# Fitting a minibinder to the DnaA helix-turn-helix

Our starting design is a helical minibinder of 90 residues, and it lies mainly along its third helix against the target, the helix-turn-helix of the DnaA protein from Bosea lathyri.

Target sequence: MGLQVNARLQHEIALMAARFRVEPEDIVGRSRLRMAGKARRAVWSRLVTRYPGGAFGIAALAQMFDRTPEAIRRGIEHHRSKRKYWKRPKTRKGKPS

Starting design: MIEELIDLLTRILQTRNPERVKRDVRRLIRLFRRHRRELRRRGGDPRKFFRIDLRFGLVENRLRRRGVVDRRIRRALRELARRFDELVAR

Backbone model:
């Protein structure tokens, strides 16, 4: 657990805050703003992918962000599931249940 | 050392003067940085330390960006107080 862990975390938070136009505090906290949620899930996904040594595993992220491990896992899956939620063309409307 | 941080933090949460609060928050950040490695080493669960470290980073960055101790900084300081209490609890 080096001092680099916090630096990498702050860097990813700042990047996603800028990209999604939200405050860094909204990403870390419990903001229910749609863009804050999207940014937060992006931060989780990027940390897990870019630093696979376990410093940013599901359990670590859960502790850092005050979430359950299941919430972290679901958030990352949601972010990575581009076809289901955000990348479909407009011509495909109303997903059947 | 942890008690020093907790005592200063408690004083900050009760202070209304904006310039004194800002000065004291800067002191709190410097005190944390000075002892950061020792706190990480002494902490039982490293993840509890990183949670504290994350919030100090947010406070520092926001104070630099905003120039004042606003409501979001005060909320983060209250959360830090809770995290320190958890760290010393047995």
């Amino acid at each position: 657990m080096g001092l680099q862990v916090n630096a990498r975390l702050q860097h990813e938070i700042a990047l996603m805050a800028a990209r999604f136009r939200v405050e860094p505090e909204d990403i870390v906290g419990r903001s229910r703003l749609r863009m804050a949620g999207k940014a937060r899930r992006a931060v989780w996904s990027r940390l897990v992918t870019r630093y696979p040594g376990g410093a940013f595993g599901i359990a670590a992220l859960a502790q850092m962000f005050d979430r359950t491990p299941e919430a972290i896992r679901r958030g990352i899956e949601h972010h990575r599931s581009k076809r289901k939620y955000w990348k479909r063309p407009k011509t495909r409307k109303g997903k059947p249940s | 050392m942890i008690e020093e941080l907790i005592d200063l933090l408690t004083r900050i949460l009760q202070t209304r003067n904006p310039e004194r609060v800002k000065r004291d928050v800067r002191r709190l950040i410097r005190l944390f940085r000075r002892h950061r490695r020792e706190l990480r080493r002494r902490g039982g669960d490293p993840r509890k330390f990183f949670r504290i470290d994350l919030r100090f980073g947010l406070v520092e960055n926001r104070l630099r960006r905003r120039g004042v101790v606003d409501r979001r900084i005060r909320r983060a300081l209250r959360e830090l107080a809770r995290r320190f209490d958890e760290l010393v609890a047995r």

On that helix, the binder's Phe50, Leu54 and Leu58 cover a nonpolar patch formed by the target's Val5, Leu9, Pro24, Val28 and Met64. Binder arginines from the third and fourth helices reach acidic target residues on either side: Glu23, Glu25 and Asp26 on one flank, Asp66 on the other.

Every structure and every effect on binding here comes from computer prediction, not from measurement at the bench. Each round mutates the best design so far, the current lead, and is judged against it.

## Round 1

We begin with serine in place of Asp53, a third-helix residue whose backbone hydrogen-bonds to the target's Asn6. The mutation is predicted to be harmful.

The binder no longer settles into a reliable position. Serine could make the same backbone bond, so the aspartate's length or charge may matter, but there is no dependable structure to check. The starting design remains the lead.

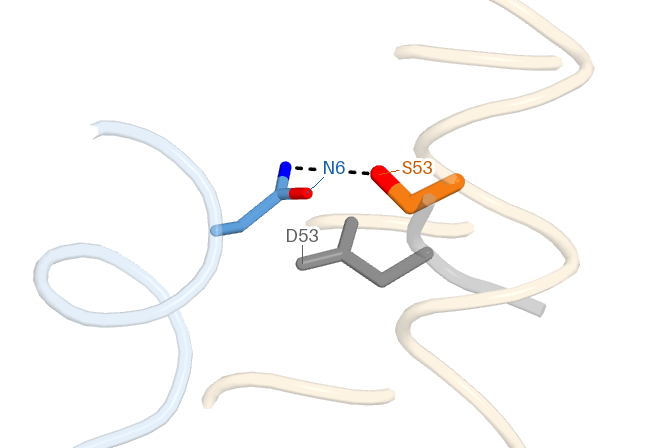
Serine in place of the binder's Asp53 near the target's Asn6, with the old side chain in gray, the new one in orange and target residues in blue. Throughout, dashed lines are the polar contacts of just the one model drawn; the description keeps to bonds found in a majority of the models.

## Round 2

One turn along the helix, we put glutamine in place of Gly57, which only grazes the target's Gln10. This design ranks worse and is set aside.

Again, no trustworthy arrangement emerges. Glycine may allow a close approach that leaves too little room for a side chain as long as glutamine.

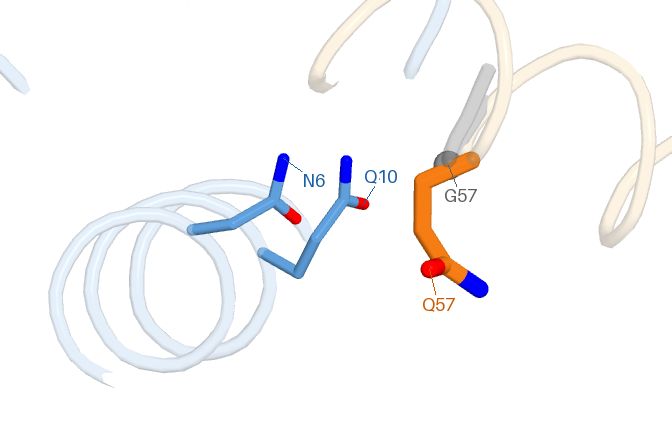
Glutamine in place of the binder's Gly57, with the target's Asn6 and Gln10.

## Round 3

Two third-helix mutations come together: tyrosine in place of Leu54 and tyrosine in place of Arg62. The leucine rests against the target's Leu9 and Val28, and its backbone hydrogen-bonds to Gln10. The arginine forms salt bridges with the target's Glu23 and Glu25. Computed binding goes down, and the lead stays.

The docking is too uncertain to read. Crowding at the nonpolar patch and the loss of a positive charge are both plausible causes, and this pair cannot separate them.

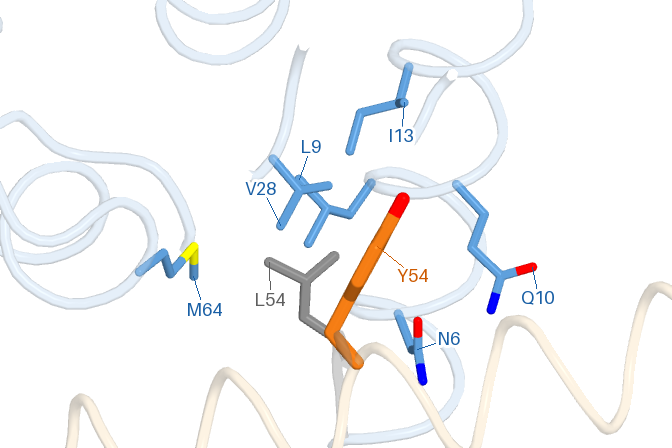
Tyrosine in place of the binder's Leu54, with target residues including Leu9, Gln10, Val28 and Met64.

## Round 4

We return to the glycine that brushes the target's Gln10, this time with serine in place of Gly57. Predicted affinity increases sharply, and this becomes the current lead.

Ser57 hydrogen-bonds to the target's Asn6 and sits against Gln10. The binder's Arg55 gains a hydrogen bond to the backbone of the target's Met64, while Leu54 loses its backbone bond to Gln10. Compare this with glutamine: both are polar, but serine is probably short enough to fit the gap while offering a hydroxyl that glycine lacks.

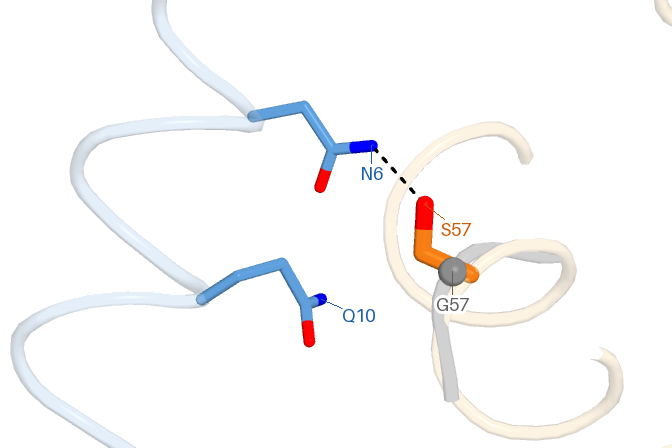
Serine in place of the binder's Gly57, with the target's Asn6 and Gln10.

## Round 5

Now we try arginine in place of Glu86, on the fourth helix, where the glutamate has no lasting contact with the target. The result ranks worse and is dropped.

The arginine finds no partner either, yet contacts shift elsewhere. The binder's Arg40 and Phe50 meet the target's Met1, while its Arg55 loses the bond to Met64. The contacts do not explain how this charge reversal causes the shift.

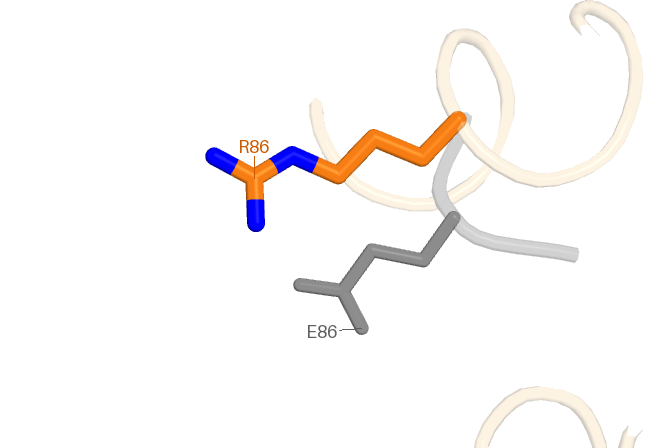
Arginine in place of the binder's Glu86, with no target residue near enough to draw.

## Round 6

Next is threonine in place of Phe50, whose ring projects from the third helix against the target's Val5 and Met64. The mutation is predicted to be helpful, and we carry it forward with Ser57.

Thr50 keeps the contact with Met64 and gives up Val5, and the binder's Leu54 regains its backbone bond to the target's Gln10. A smaller side chain may let the helix seat more comfortably. Notice that covering more nonpolar surface does not always improve a prediction.

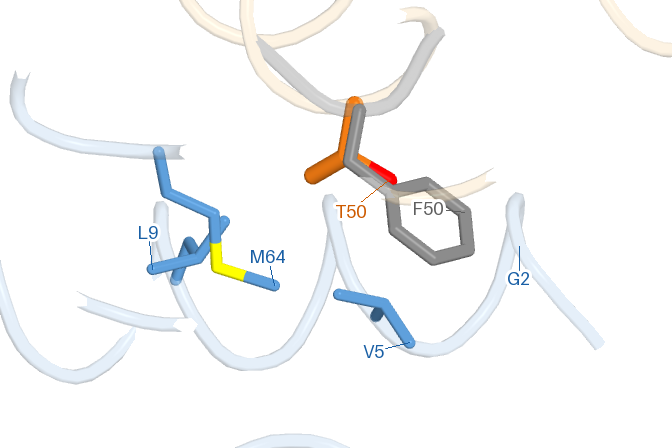
Threonine in place of the binder's Phe50, with the target's Gly2, Val5, Leu9 and Met64.

## Round 7

Here we combine isoleucine in place of Leu54 with tyrosine in place of Arg72. The leucine contacts the target's Leu9, Val28 and Gln10. The arginine, on the fourth helix, lies along the target's Glu23 and Glu25 and forms a salt bridge with Asp26. Predicted affinity decreases, so neither is kept.

Ile54 retains the leucine's contacts and adds Met64, while Tyr72 trades the salt bridge for a hydrogen bond. Elsewhere, the binder's Arg55, Asn61 and Arg65 lose polar links to the target's Met64, Gln10 and Glu23, respectively. Either the altered branching or the missing charge could be responsible.

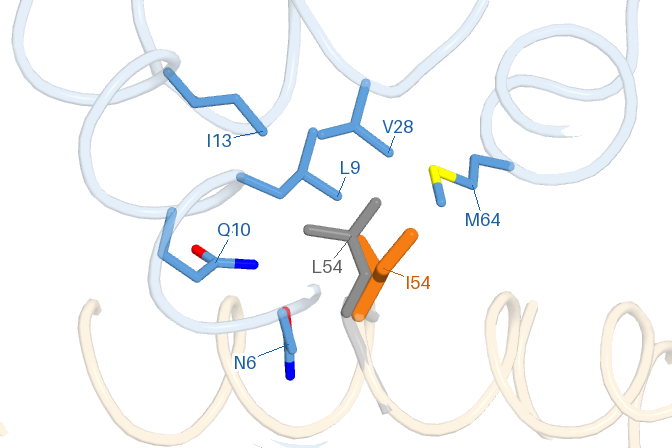
Isoleucine in place of the binder's Leu54, with target residues including Leu9, Gln10, Val28 and Met64.

## Round 8

This round pairs proline in place of Arg47 with glutamate in place of Asp53. The arginine, near the start of the third helix, leans on the target's Ala60 and Gln63. In the current lead, the aspartate touches and hydrogen-bonds to the target's Asn6. Computed binding goes up, and both mutations join the lead.

Pro47 nestles against Ala60, Gln63 and now Met64, and the binder's Lys48 also reaches Gln63. Glu53 still touches Asn6, without the hydrogen bond, and Leu54's backbone bond to Gln10 disappears. Proline is often well tolerated in a helix's first turn, and its ring may suit this surface, but the gain belongs to the pair.

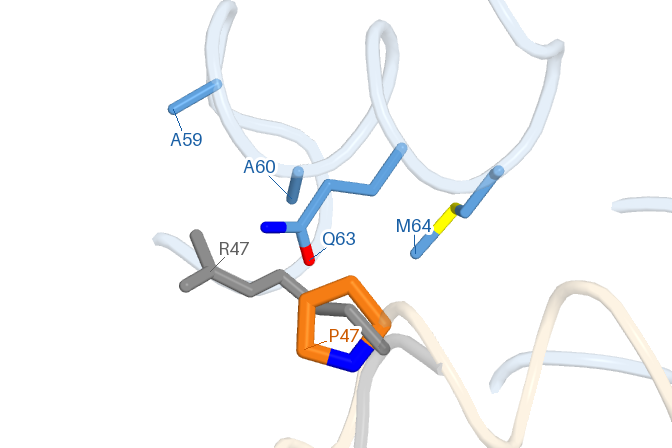
Proline in place of the binder's Arg47, with the target's Ala59, Ala60, Gln63 and Met64.

## Round 9

On the binder's second helix, we put alanine in place of Arg26, which has no persistent target contact. The mutation is predicted to be harmless, though it brings no gain, and the lead stands.

Alanine makes no contact either. This positive charge seems dispensable, presumably because it has no partner across the interface.

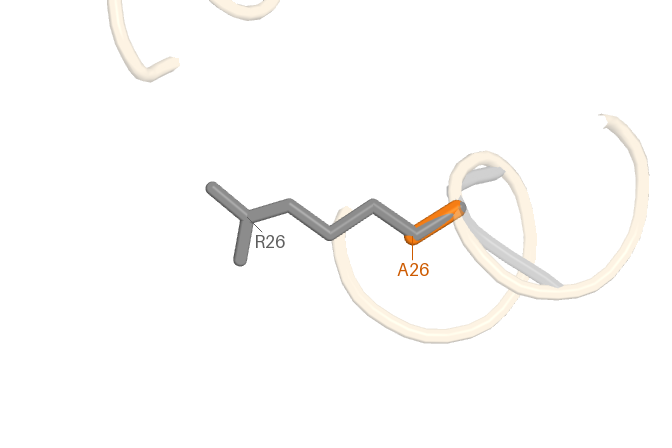
Alanine in place of the binder's Arg26, with no target residue within drawing range.

## Round 10

We move to a binder loop for glutamate in place of Thr15, a residue that does not engage the target. Computed binding is essentially unchanged, and we keep the threonine.

The glutamate also stays clear of the interface, which probably explains why the added charge is tolerated.

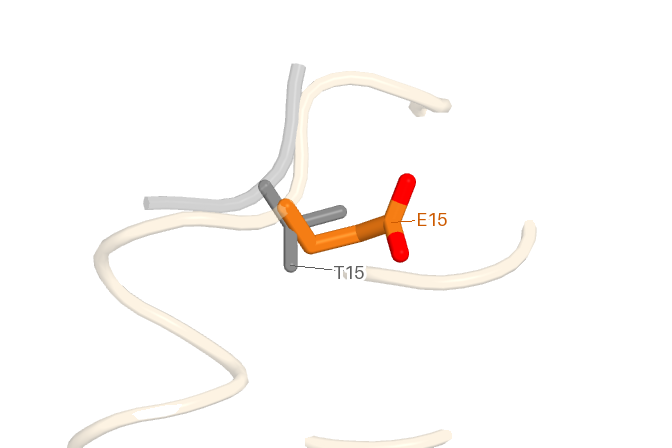
Glutamate in place of the binder's Thr15, with no target residue close enough to show.

## Round 11

Now comes tyrosine in place of the binder's Arg66, late in the third helix, where it forms a salt bridge with the target's Glu23. The design ranks about level with the lead and is not adopted.

Tyr66 only skims Glu23. The binder's Arg65 also loses its bridges to Glu23 and Glu25, while Leu54 picks up the target's Ile13. These outer salt bridges may contribute little, or the new packing may offset their loss.

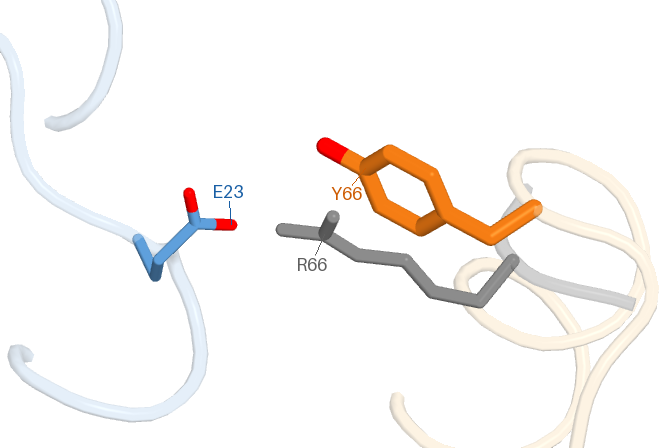
Tyrosine in place of the binder's Arg66, with the target's Glu23.

## Round 12

One turn back, we try leucine in place of Arg62, which lies along the target's Glu25 and bridges to both Glu23 and Glu25. Predicted affinity decreases steeply, and the arginine stays.

Leu62 still touches Glu25 but cannot pair with either charge. New contacts to Glu25 from the binder's Leu58 and Arg72 do not make up the difference. The likely lesson, consistent with round 3, is that this acidic spot needs a positive partner at position 62.

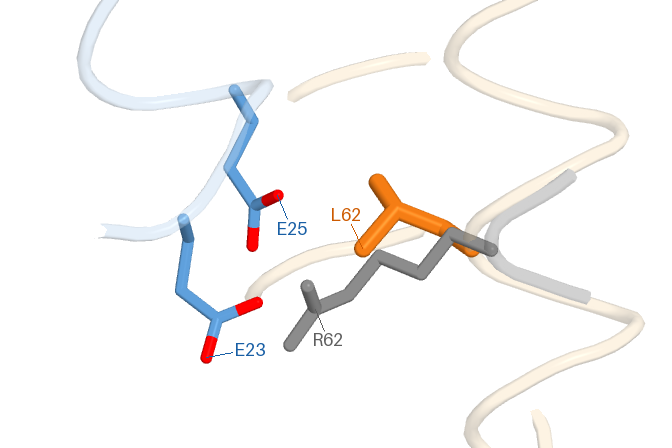
Leucine in place of the binder's Arg62, with the target's Glu23 and Glu25.

## Round 13

In the loop before the third helix, we put glutamate in place of Asp45, which makes only glancing contact with the target's Gln63. The mutation is predicted to be very harmful and is discarded.

Glu45 holds no stable contact, and the binder's Pro47 comes away from the target's Ala60, Gln63 and Met64, although Arg51 and Leu54 gain contacts nearby. Aspartate often caps the start of a helix, which the longer glutamate does poorly. Asp45 may therefore matter by positioning the proline.

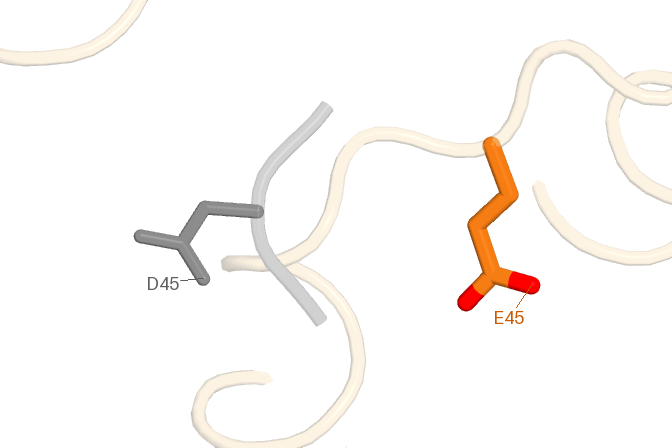
Glutamate in place of the binder's Asp45, with the old binder laid onto the new pose and no target residue near enough to draw.

## Round 14

We pair glycine in place of Ser57 with glutamine in place of Arg65, both on the third helix. The serine hydrogen-bonds to the target's Asn6 and touches Gln10, and the arginine bridges to its Glu23 and Glu25. This design ranks far worse, leaving the lead intact.

Gly57 scarcely reaches Gln10, Gln65 finds no regular partner, and the binder's Glu79 comes near the like-charged target Asp66. Losing the serine is the likelier cause, given round 4 and the tolerated loss of Arg65's bridges in round 11, but the glutamine is not tested alone.

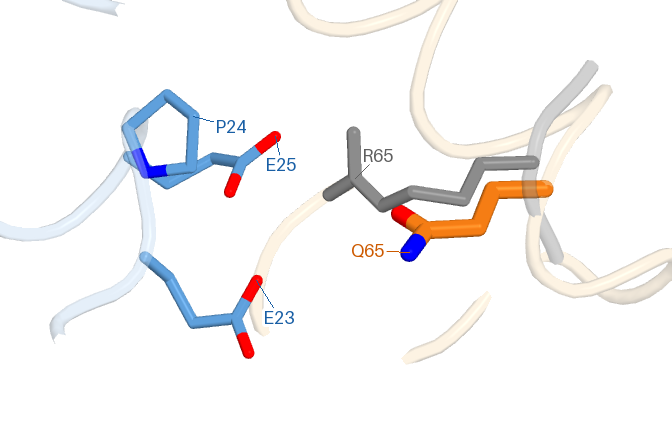
Glutamine in place of the binder's Arg65, with the target's Glu23, Pro24 and Glu25.

## Round 15

At the center of the interface, we try tryptophan in place of Leu54, which sits against the target's Leu9 and Val28. Computed binding goes down a long way, and we retain leucine.

The prediction cannot place this binder with any certainty. Tryptophan is probably too bulky for the site, which would also fit the tyrosine pair in round 3.

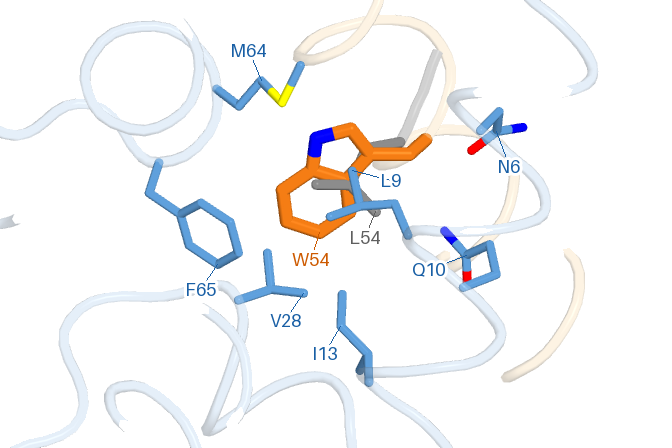
Tryptophan in place of the binder's Leu54, with target residues including Leu9, Ile13, Val28, Met64 and Phe65.

## Round 16

Near the start of the third helix, we put glycine in place of Pro47, whose ring meets the target's Ala60, Gln63 and Met64. Predicted affinity decreases, so proline stays.

Gly47 keeps only a faint touch on Gln63, and the binder's Lys48 loses that residue, though Leu54 recovers its backbone bond to the target's Gln10. Proline appears to offer packing surface, and perhaps rigidity, that glycine lacks.

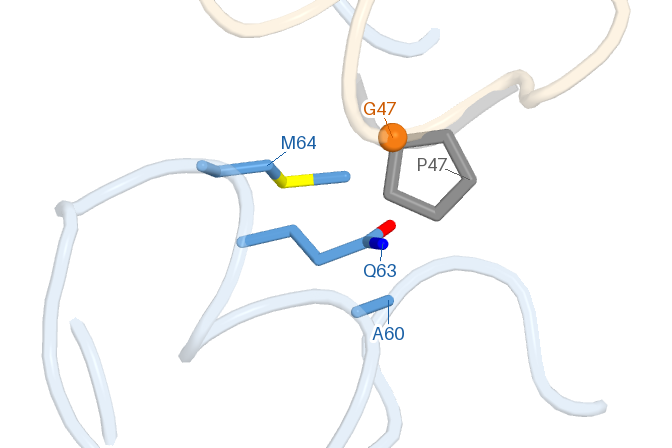
Glycine in place of the binder's Pro47, with the target's Ala60, Gln63 and Met64.

## What this target wants

The best design is the lead from round 8, carrying Pro47, Thr50, Glu53 and Ser57. It ranks far better than the start, and its interface is predicted with confidence.

Final design: MIEELIDLLTRILQTRNPERVKRDVRRLIRLFRRHRRELRRRGGDPPKFTRIELRFSLVENRLRRRGVVDRRIRRALRELARRFDELVAR

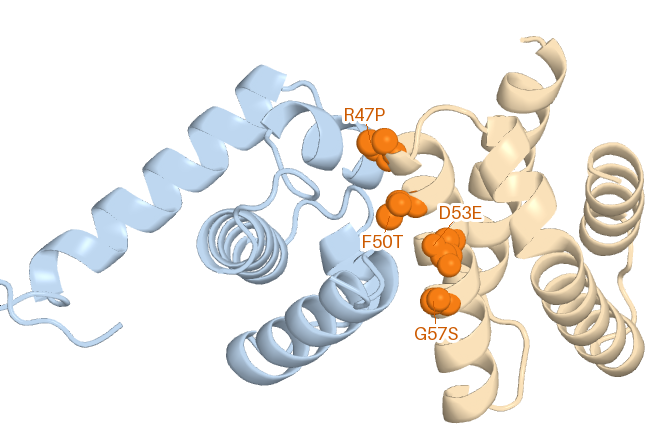
The whole final complex, with the target in pale blue, the binder in pale orange and the side chains that differ from the start as orange spheres.

The predictions favor a single main helix with modestly sized side chains at its center. The binder's Leu54 and Leu58 cover the target's Leu9, Pro24 and Val28, while Pro47 and Thr50 meet its Met64. Binder position 57 suits a small hydrogen-bonding residue, serine, facing the target's Asn6 and Gln10. Both leads and final design keep an acidic residue at binder position 53, beside the target's Asn6, though glutamate's own contribution is unresolved.

On the flanks, the predictions favor positive charge. The binder's Arg62, between the target's Glu23 and Glu25, has the clearest support, while the salt bridges from its Arg65 and Arg66 look more expendable. The binder's Arg72 pairs with the target's Asp26, and its Arg51, Arg55 and Arg83 with the target's Asp66, though none of these is tested alone.

As for what to avoid on the binder, the predictions argue against large rings at 54, glutamine or glycine at 57, serine at 53, glycine at 47 and an uncharged residue at 62. They also favor leaving Asp45 and Glu86 as they are, even though these hardly meet the target, if at all.